Q: The starting design is an antibody Fv against a bacterial KTSC domain-containing protein.

The target sequence is MPSTVIRRFVYDEMEENLWVEFTTGRRYVYSGVPHEVADAFRGAFAKGVYFNTRIRDRFPYREIVHEHPQAETQS

The starting design is VH: EVQLVESGAEVKKPGSSVKVSCKASGGSFSSYFISWVRQAPGQGLEWMGRILPPFGVTRYAQKFQGRVTITADESTSTAYMELSSLRSEDTAVYYCARMGPGGLDRVFQYWGQGTTVTVSS VL: QSALTQPASVSGSLGQSVTISCTGTSSVNLGNNVVSWYQQHPGKAPNLMIYDSNRASGVSNRFSGSKSGNTASLTISGLQAEDEADYYCSSATRSNTFVFGGGTKLTVL

Modelled complex:
Amino acid sequence: MPSTVIRRFVYDEMEENLWVEFTTGRRYVYSGVPHEVADAFRGAFAKGVYFNTRIRDRFPYREIVHEHPQAETQS
Amino acid sequence: EVQLVESGAEVKKPGSSVKVSCKASGGSFSSYFISWVRQAPGQGLEWMGRILPPFGVTRYAQKFQGRVTITADESTSTAYMELSSLRSEDTAVYYCARMGPGGLDRVFQYWGQGTTVTVSS
Amino acid sequence: QSALTQPASVSGSLGQSVTISCTGTSSVNLGNNVVSWYQQHPGKAPNLMIYDSNRASGVSNRFSGSKSGNTASLTISGLQAEDEADYYCSSATRSNTFVFGGGTKLTVL
């Protein structure tokens, strides 16, 4: 089953944002994702296939860069 | 079974800060928004803000913008709410709530037991 | 700033039915949003009862929810003593924040 690319996802229906974390640790938000698309994605047997065909190139997106506090020892 | 356990009661002086914790168990912590809701004595419920723990994304009610900070630690399945510049009118019970999944992210599905914060001189 | 209007109190006798209303204001259109209902007994946390017309897990079928226009209603049939509590409605604002109604105290006579 080819869905090992996606580690986890969360859909924010209020904002219509789909938050995706891949197994690489990289994180993205896809904007303007309709509720019915998110539901179909959640229910898809092969989530990686669904994502690649119905979401990846169909909605605006940006990468979420993890912000780390500077180490206390840095001067 | 999903359970949310909050930290113990606090007595604070005006001008100080309080940080309440909310530890989740019995379900996935990282797939759900966590909200904070307060209730002053004899008053109704007031939403303060929410966080999506794995992504650190927050939204705050305008009334609390600038005074409230909501954070989360995935490794301990714990969310935190810090309220600064405390006033006597911040005396209330503070609840955490786990929002529903997917299309139910507008529903406060599970609630903590509440943390009483008393602000007095 | 109650964006949702509820009556302050309602009452009914054992075995009767009561309805608690929740009406949106200009900042909240209930017809386009999920409306949820919470029961709170004294000294306890709120407990989810209803979201739109669905009952939360473990909630008696005596509780039902409905909407018409900008008004949502919680109906409790076959009133029992343990139904005496405060009830709050909730929904989202146009600014994607959450609001609660002012609460309704149900007294069972």

How does it sit on the target?

A: All structures and binding effects here are computed, not measured. Numbering is sequential along each chain, and binder residues are marked VH or VL.

In CDR-H2, VH L52, F55 and V57 gather around W19 on a target strand. VH R106, VL N96 and VL F98 meet M14 in a target loop. VH R50, R59 and E74 form salt bridges with target D12, E15 and R8, respectively. Each candidate is compared with the parent sequence, the best design so far.

Q: Would VH V57->L strengthen the grip on the target?

A: No, it is predicted to weaken the grip. Valine rests against target W19, while the leucine candidate cannot be placed reliably. The longer side chain may fit poorly there.

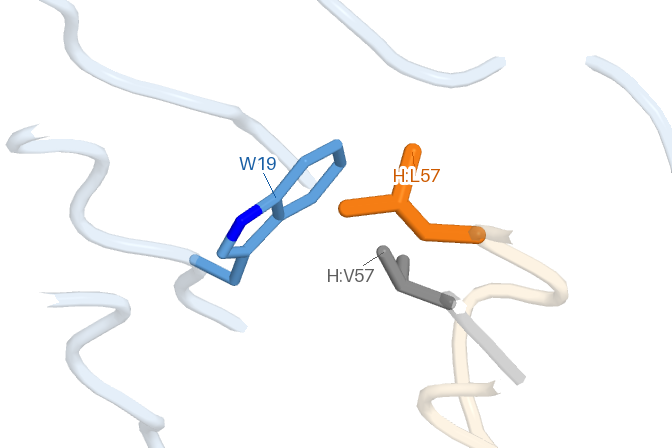
VH V57->L beside target W19, with the old side chain gray, the new one orange and target residues blue. The close-ups each come from a single predicted structure, whose polar contacts are dashed; some don't hold up in repeat predictions, and the text doesn't count them.

Q: Does VH R106->N, in CDR-H3, bind more tightly than the parent sequence?

A: No, predicted binding is weaker. Arginine lies against target M14. Asparagine may be too short to do so, though its position is uncertain.

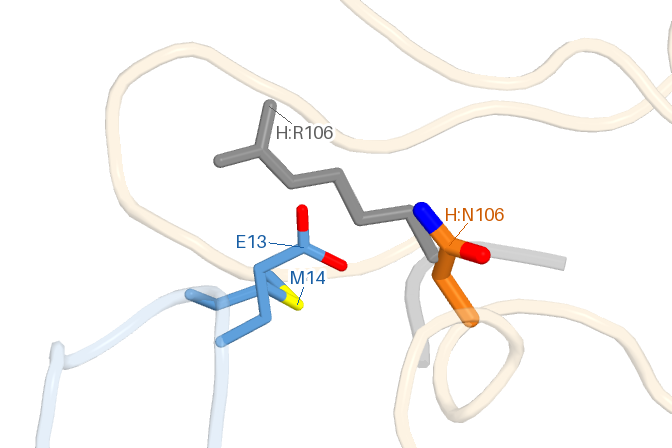
VH R106->N with target E13 and M14.

Q: After VH R106->T, how well does the antibody bind?

A: Less well than before, the prediction suggests. There is no dependable structure, but threonine also lacks the long chain that arginine lays against target M14.

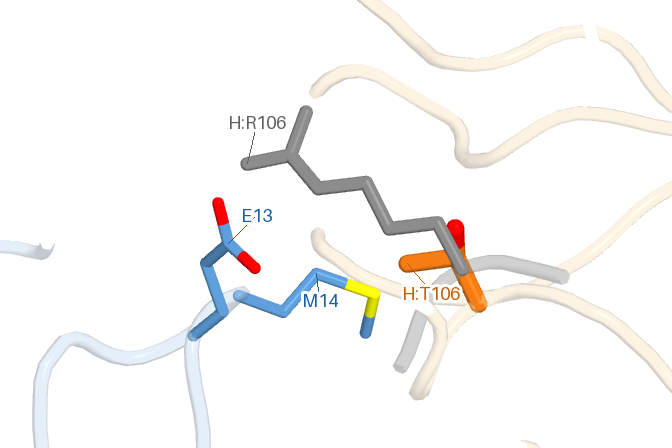
VH R106->T near target E13 and M14.

Q: Is VH G102->K, in CDR-H3, tolerated without loss of affinity?

A: Yes, with computed affinity about unchanged. Glycine only grazes target Y11, E13 and R42. Lysine forms a salt bridge with target D39, and VL N96 gains a hydrogen bond to target E15. However, lysine also lies against the positive target R42, which may cancel those gains. Glycine stays.

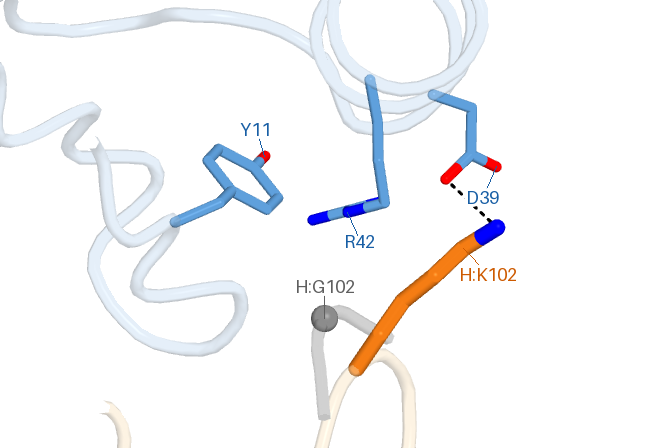
VH G102->K with target Y11, D39 and R42.

Q: Does VL N96->R, in CDR-L3, make a better or a worse binder?

A: Neither; it is predicted to stay comparable. Asparagine touches target M14, but arginine's placement is unclear, so contacts cannot explain the tie. The parent sequence stands.

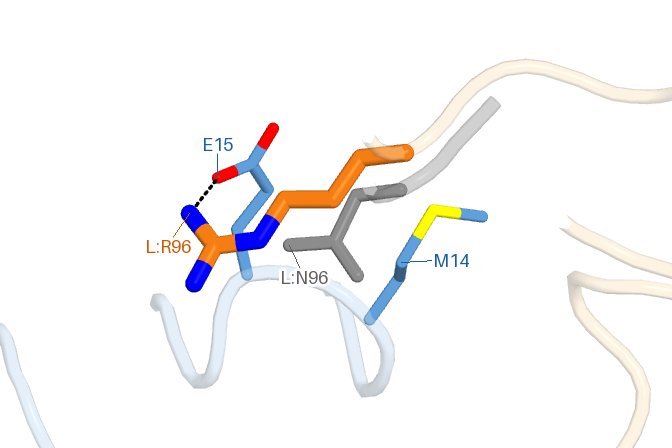
VL N96->R beside target M14 and E15.

Q: Would VH P54->A, in CDR-H2, strengthen the grip?

A: Yes, modelled binding strengthens, and alanine enters the parent sequence. Proline leans on target R8 and makes a backbone hydrogen bond to target R27, whereas alanine's backbone bonds to R8. Removing the proline ring frees a backbone NH and may let the loop settle better.

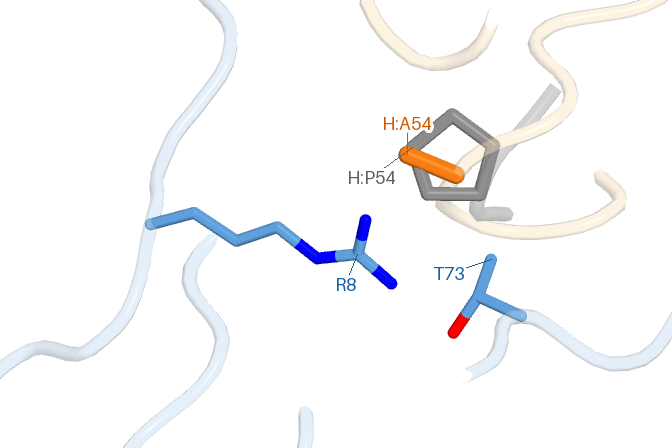
VH P54->A with target R8 and T73.

Q: Does VL N96->Y bind more tightly than this new parent sequence?

A: Yes, it is predicted to bind more tightly, and it is carried forward. Both residues touch target M14 and E15, but the ring offers a broader surface. The binder also shifts: VH G103 gains a backbone hydrogen bond to target E13, and VH D105 moves clear of that residue's negative charge. Any of these may contribute.

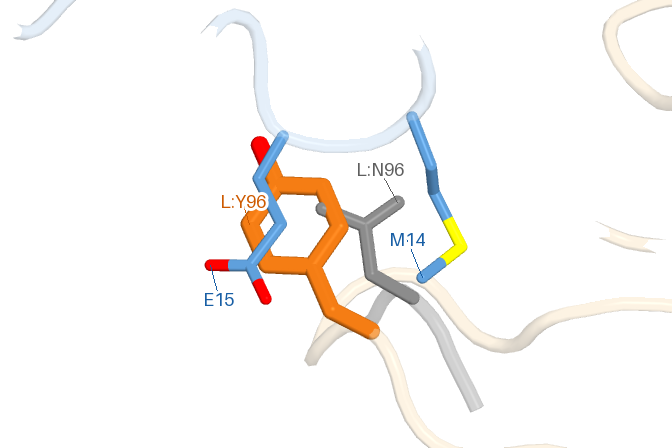
VL N96->Y next to target M14 and E15.

Q: After VL Y96->R, how well does it bind?

A: Probably less well, by the computation. Arginine keeps contact with target M14 and E15 and even adds a salt bridge to E15. But the ring is gone, and a shift returns VH D105 to the like charge of target E13. These costs may outweigh the bridge.

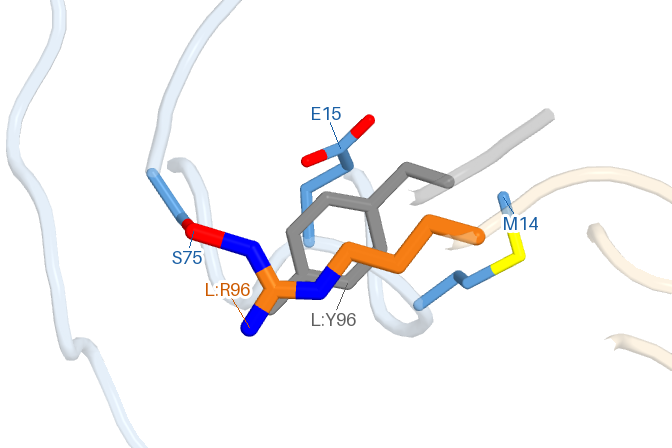
VL Y96->R with target M14, E15 and S75.

Q: Is VH G103->L, in CDR-H3, tolerated without loss of affinity?

A: Yes, expected affinity is about the same. The binder repositions, trading glycine's backbone hydrogen bond to target E13 for leucine's packing against target E13 and H35. The exchange seems even, and the substitution is not kept.

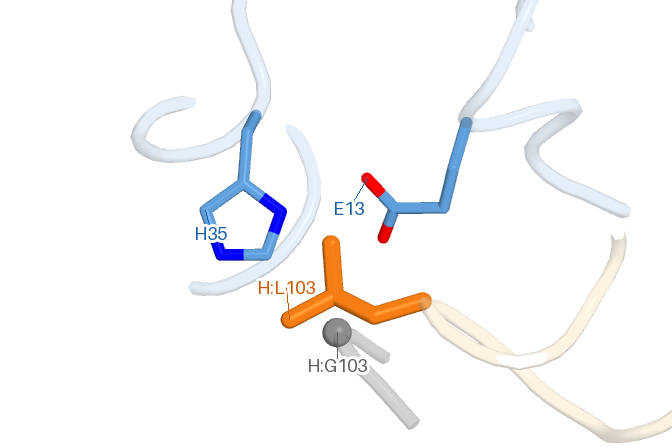
VH G103->L near target E13 and H35.

Q: Does VH F55->L, in CDR-H2, make the binder better or worse?

A: Far worse, in the prediction. Phenylalanine spans target V10, W19, V20, E21 and R27. The leucine candidate has no trustworthy placement, which suggests that this strand surface needs a large, flat ring as well as hydrophobicity.

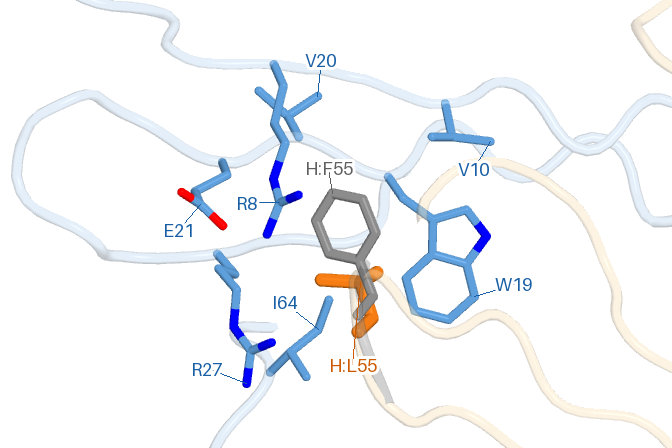
VH F55->L laid onto the parent sequence's pose, with target residues including V10, W19 and R27.

Q: Would VL Y96->H strengthen the grip?

A: No, the modelled grip weakens. Histidine still touches target M14 and E15 and, in a shifted pose, adds a hydrogen bond to the M14 backbone. That apparently fails to compensate for a smaller, more polar ring.

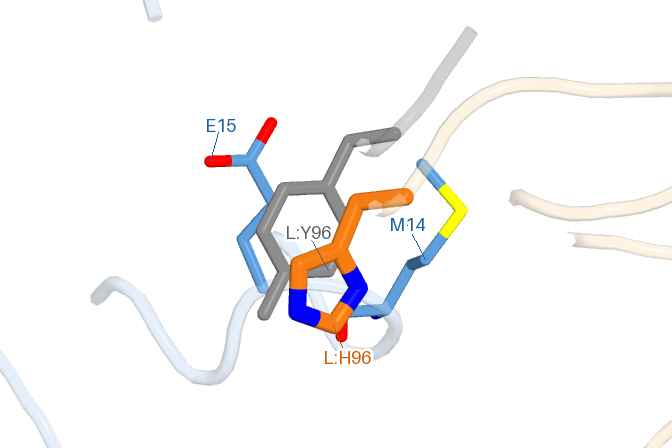
VL Y96->H beside target M14 and E15.

Q: Does VH R106->S bind more tightly than the parent sequence?

A: No, computed binding is much weaker. The complex is too uncertain to show new contacts, but little serine probably cannot cover target M14 as arginine does.

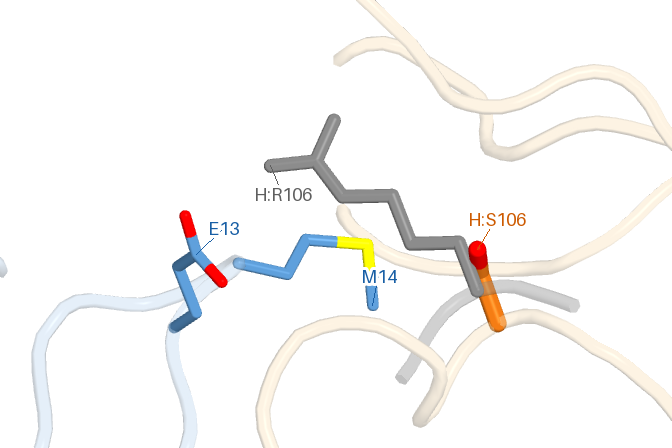
VH R106->S with target E13 and M14.

Q: After VL Y96->V, how well does the antibody bind?

A: It is expected to bind less well. Valine meets target M14 and E15 just as tyrosine does, so the contact partners alone do not explain the loss. It may cover them less fully.

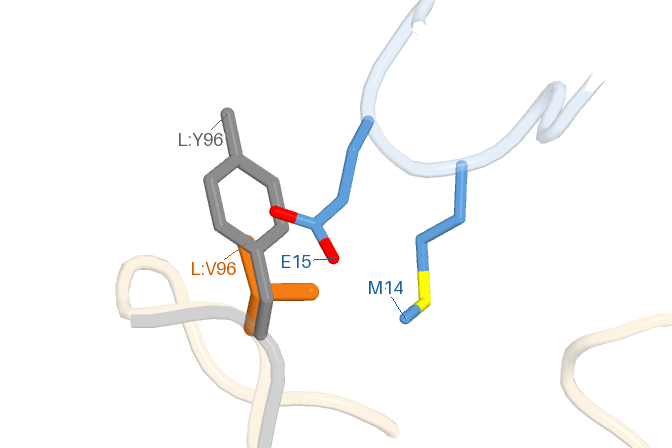
VL Y96->V near target M14 and E15.

Q: Is VL F98->E, in CDR-L3, tolerated without loss of affinity?

A: No, predicted affinity falls sharply. Phenylalanine sits against target M14, and the glutamate candidate cannot be positioned with confidence. A carboxylate likely suits neither the methionine nor the acidic residues flanking it.

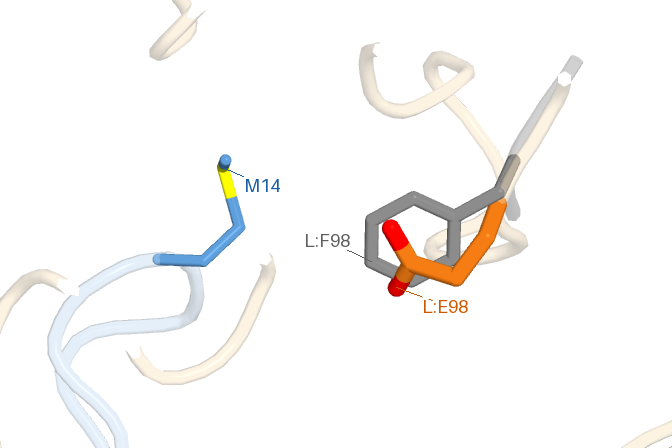
VL F98->E beside target M14.

Q: Does VH F55->D give a better or a worse binder?

A: A far worse one, as modelled, with no reliable bound arrangement. Short, charged aspartate presumably forfeits the ring's packing around target W19, and it may also repel target E21.

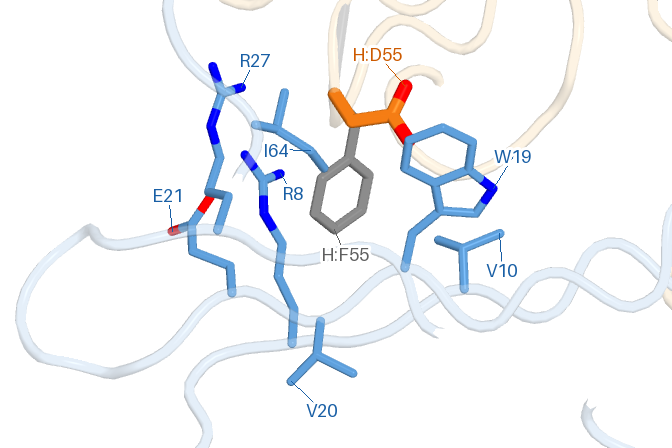
VH F55->D laid onto the parent sequence's pose, with target residues including W19, E21 and R27.

Q: Would VL Y96->F strengthen the grip?

A: No, predicted binding stays roughly where it is. Phenylalanine keeps the contacts with target M14 and E15, implying that the ring matters more than the hydroxyl. Tyrosine remains.

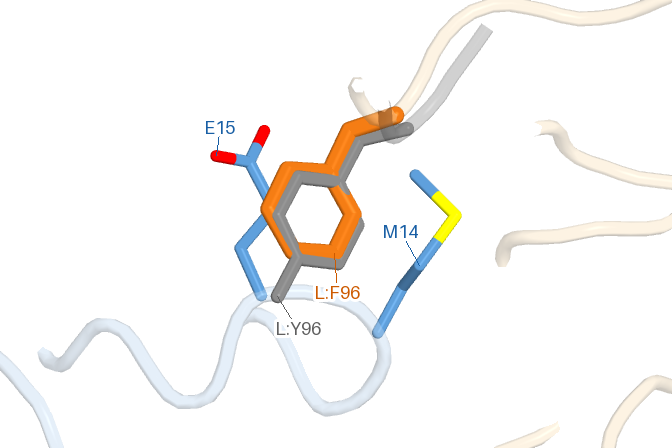
VL Y96->F with target M14 and E15.

Q: Does VH D105->Q, in CDR-H3, bind more tightly than the parent sequence?

A: Yes, computed binding is tighter, and the substitution is kept. Aspartate hydrogen-bonds to the backbone of target E13 and M14, but sits near the negative target D12. Glutamine bonds to the backbone of target Y11 and E13 and still rests against E13. It probably relieves repulsion while preserving hydrogen bonding.

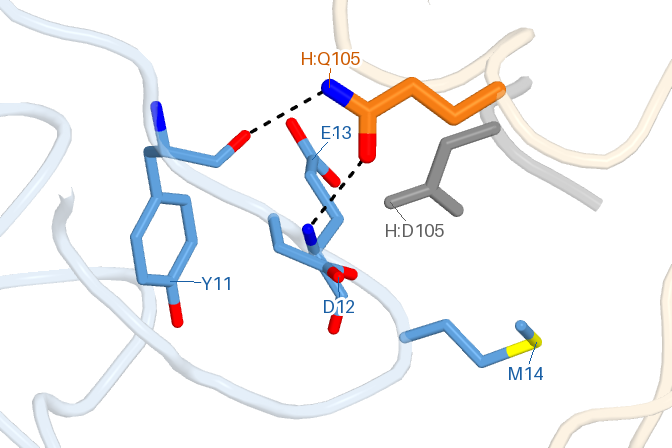
VH D105->Q with target Y11, D12, E13 and M14.

Q: Which candidate is best overall?

A: The one combining VH P54->A, VL N96->Y and VH D105->Q. It is predicted to bind far better than the starting design, with a confidently modelled interface.

Its sequence is VH: EVQLVESGAEVKKPGSSVKVSCKASGGSFSSYFISWVRQAPGQGLEWMGRILPAFGVTRYAQKFQGRVTITADESTSTAYMELSSLRSEDTAVYYCARMGPGGLQRVFQYWGQGTTVTVSS VL: QSALTQPASVSGSLGQSVTISCTGTSSVNLGNNVVSWYQQHPGKAPNLMIYDSNRASGVSNRFSGSKSGNTASLTISGLQAEDEADYYCSSATRSYTFVFGGGTKLTVL

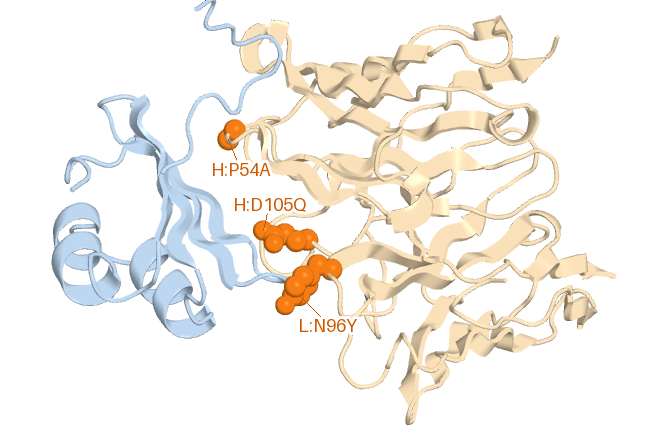
The whole final complex, with the target pale blue, the binder pale orange and side chains that differ from the start as orange spheres.

Q: What does this target want from a binder?

A: On the strands around target W19, the predictions favor an aromatic ring at VH F55, valine over leucine at VH 57, and alanine over proline at VH 54. Around target M14, they favor tyrosine or phenylalanine at VL 96, the ring of VL F98 and the long side chain of VH R106. Beside target D12 and E13, they prefer a neutral hydrogen-bonding side chain at VH 105. The salt bridges from VH R50, R59 and E74 persist, although no candidate tests them.

The predictions argue against shrinking the side chains that cover target W19 and M14, and against acidic residues facing the target's acidic loop. Nor does an added salt bridge or hydrogen bond ensure better predicted binding when it costs packing or brings like charges together.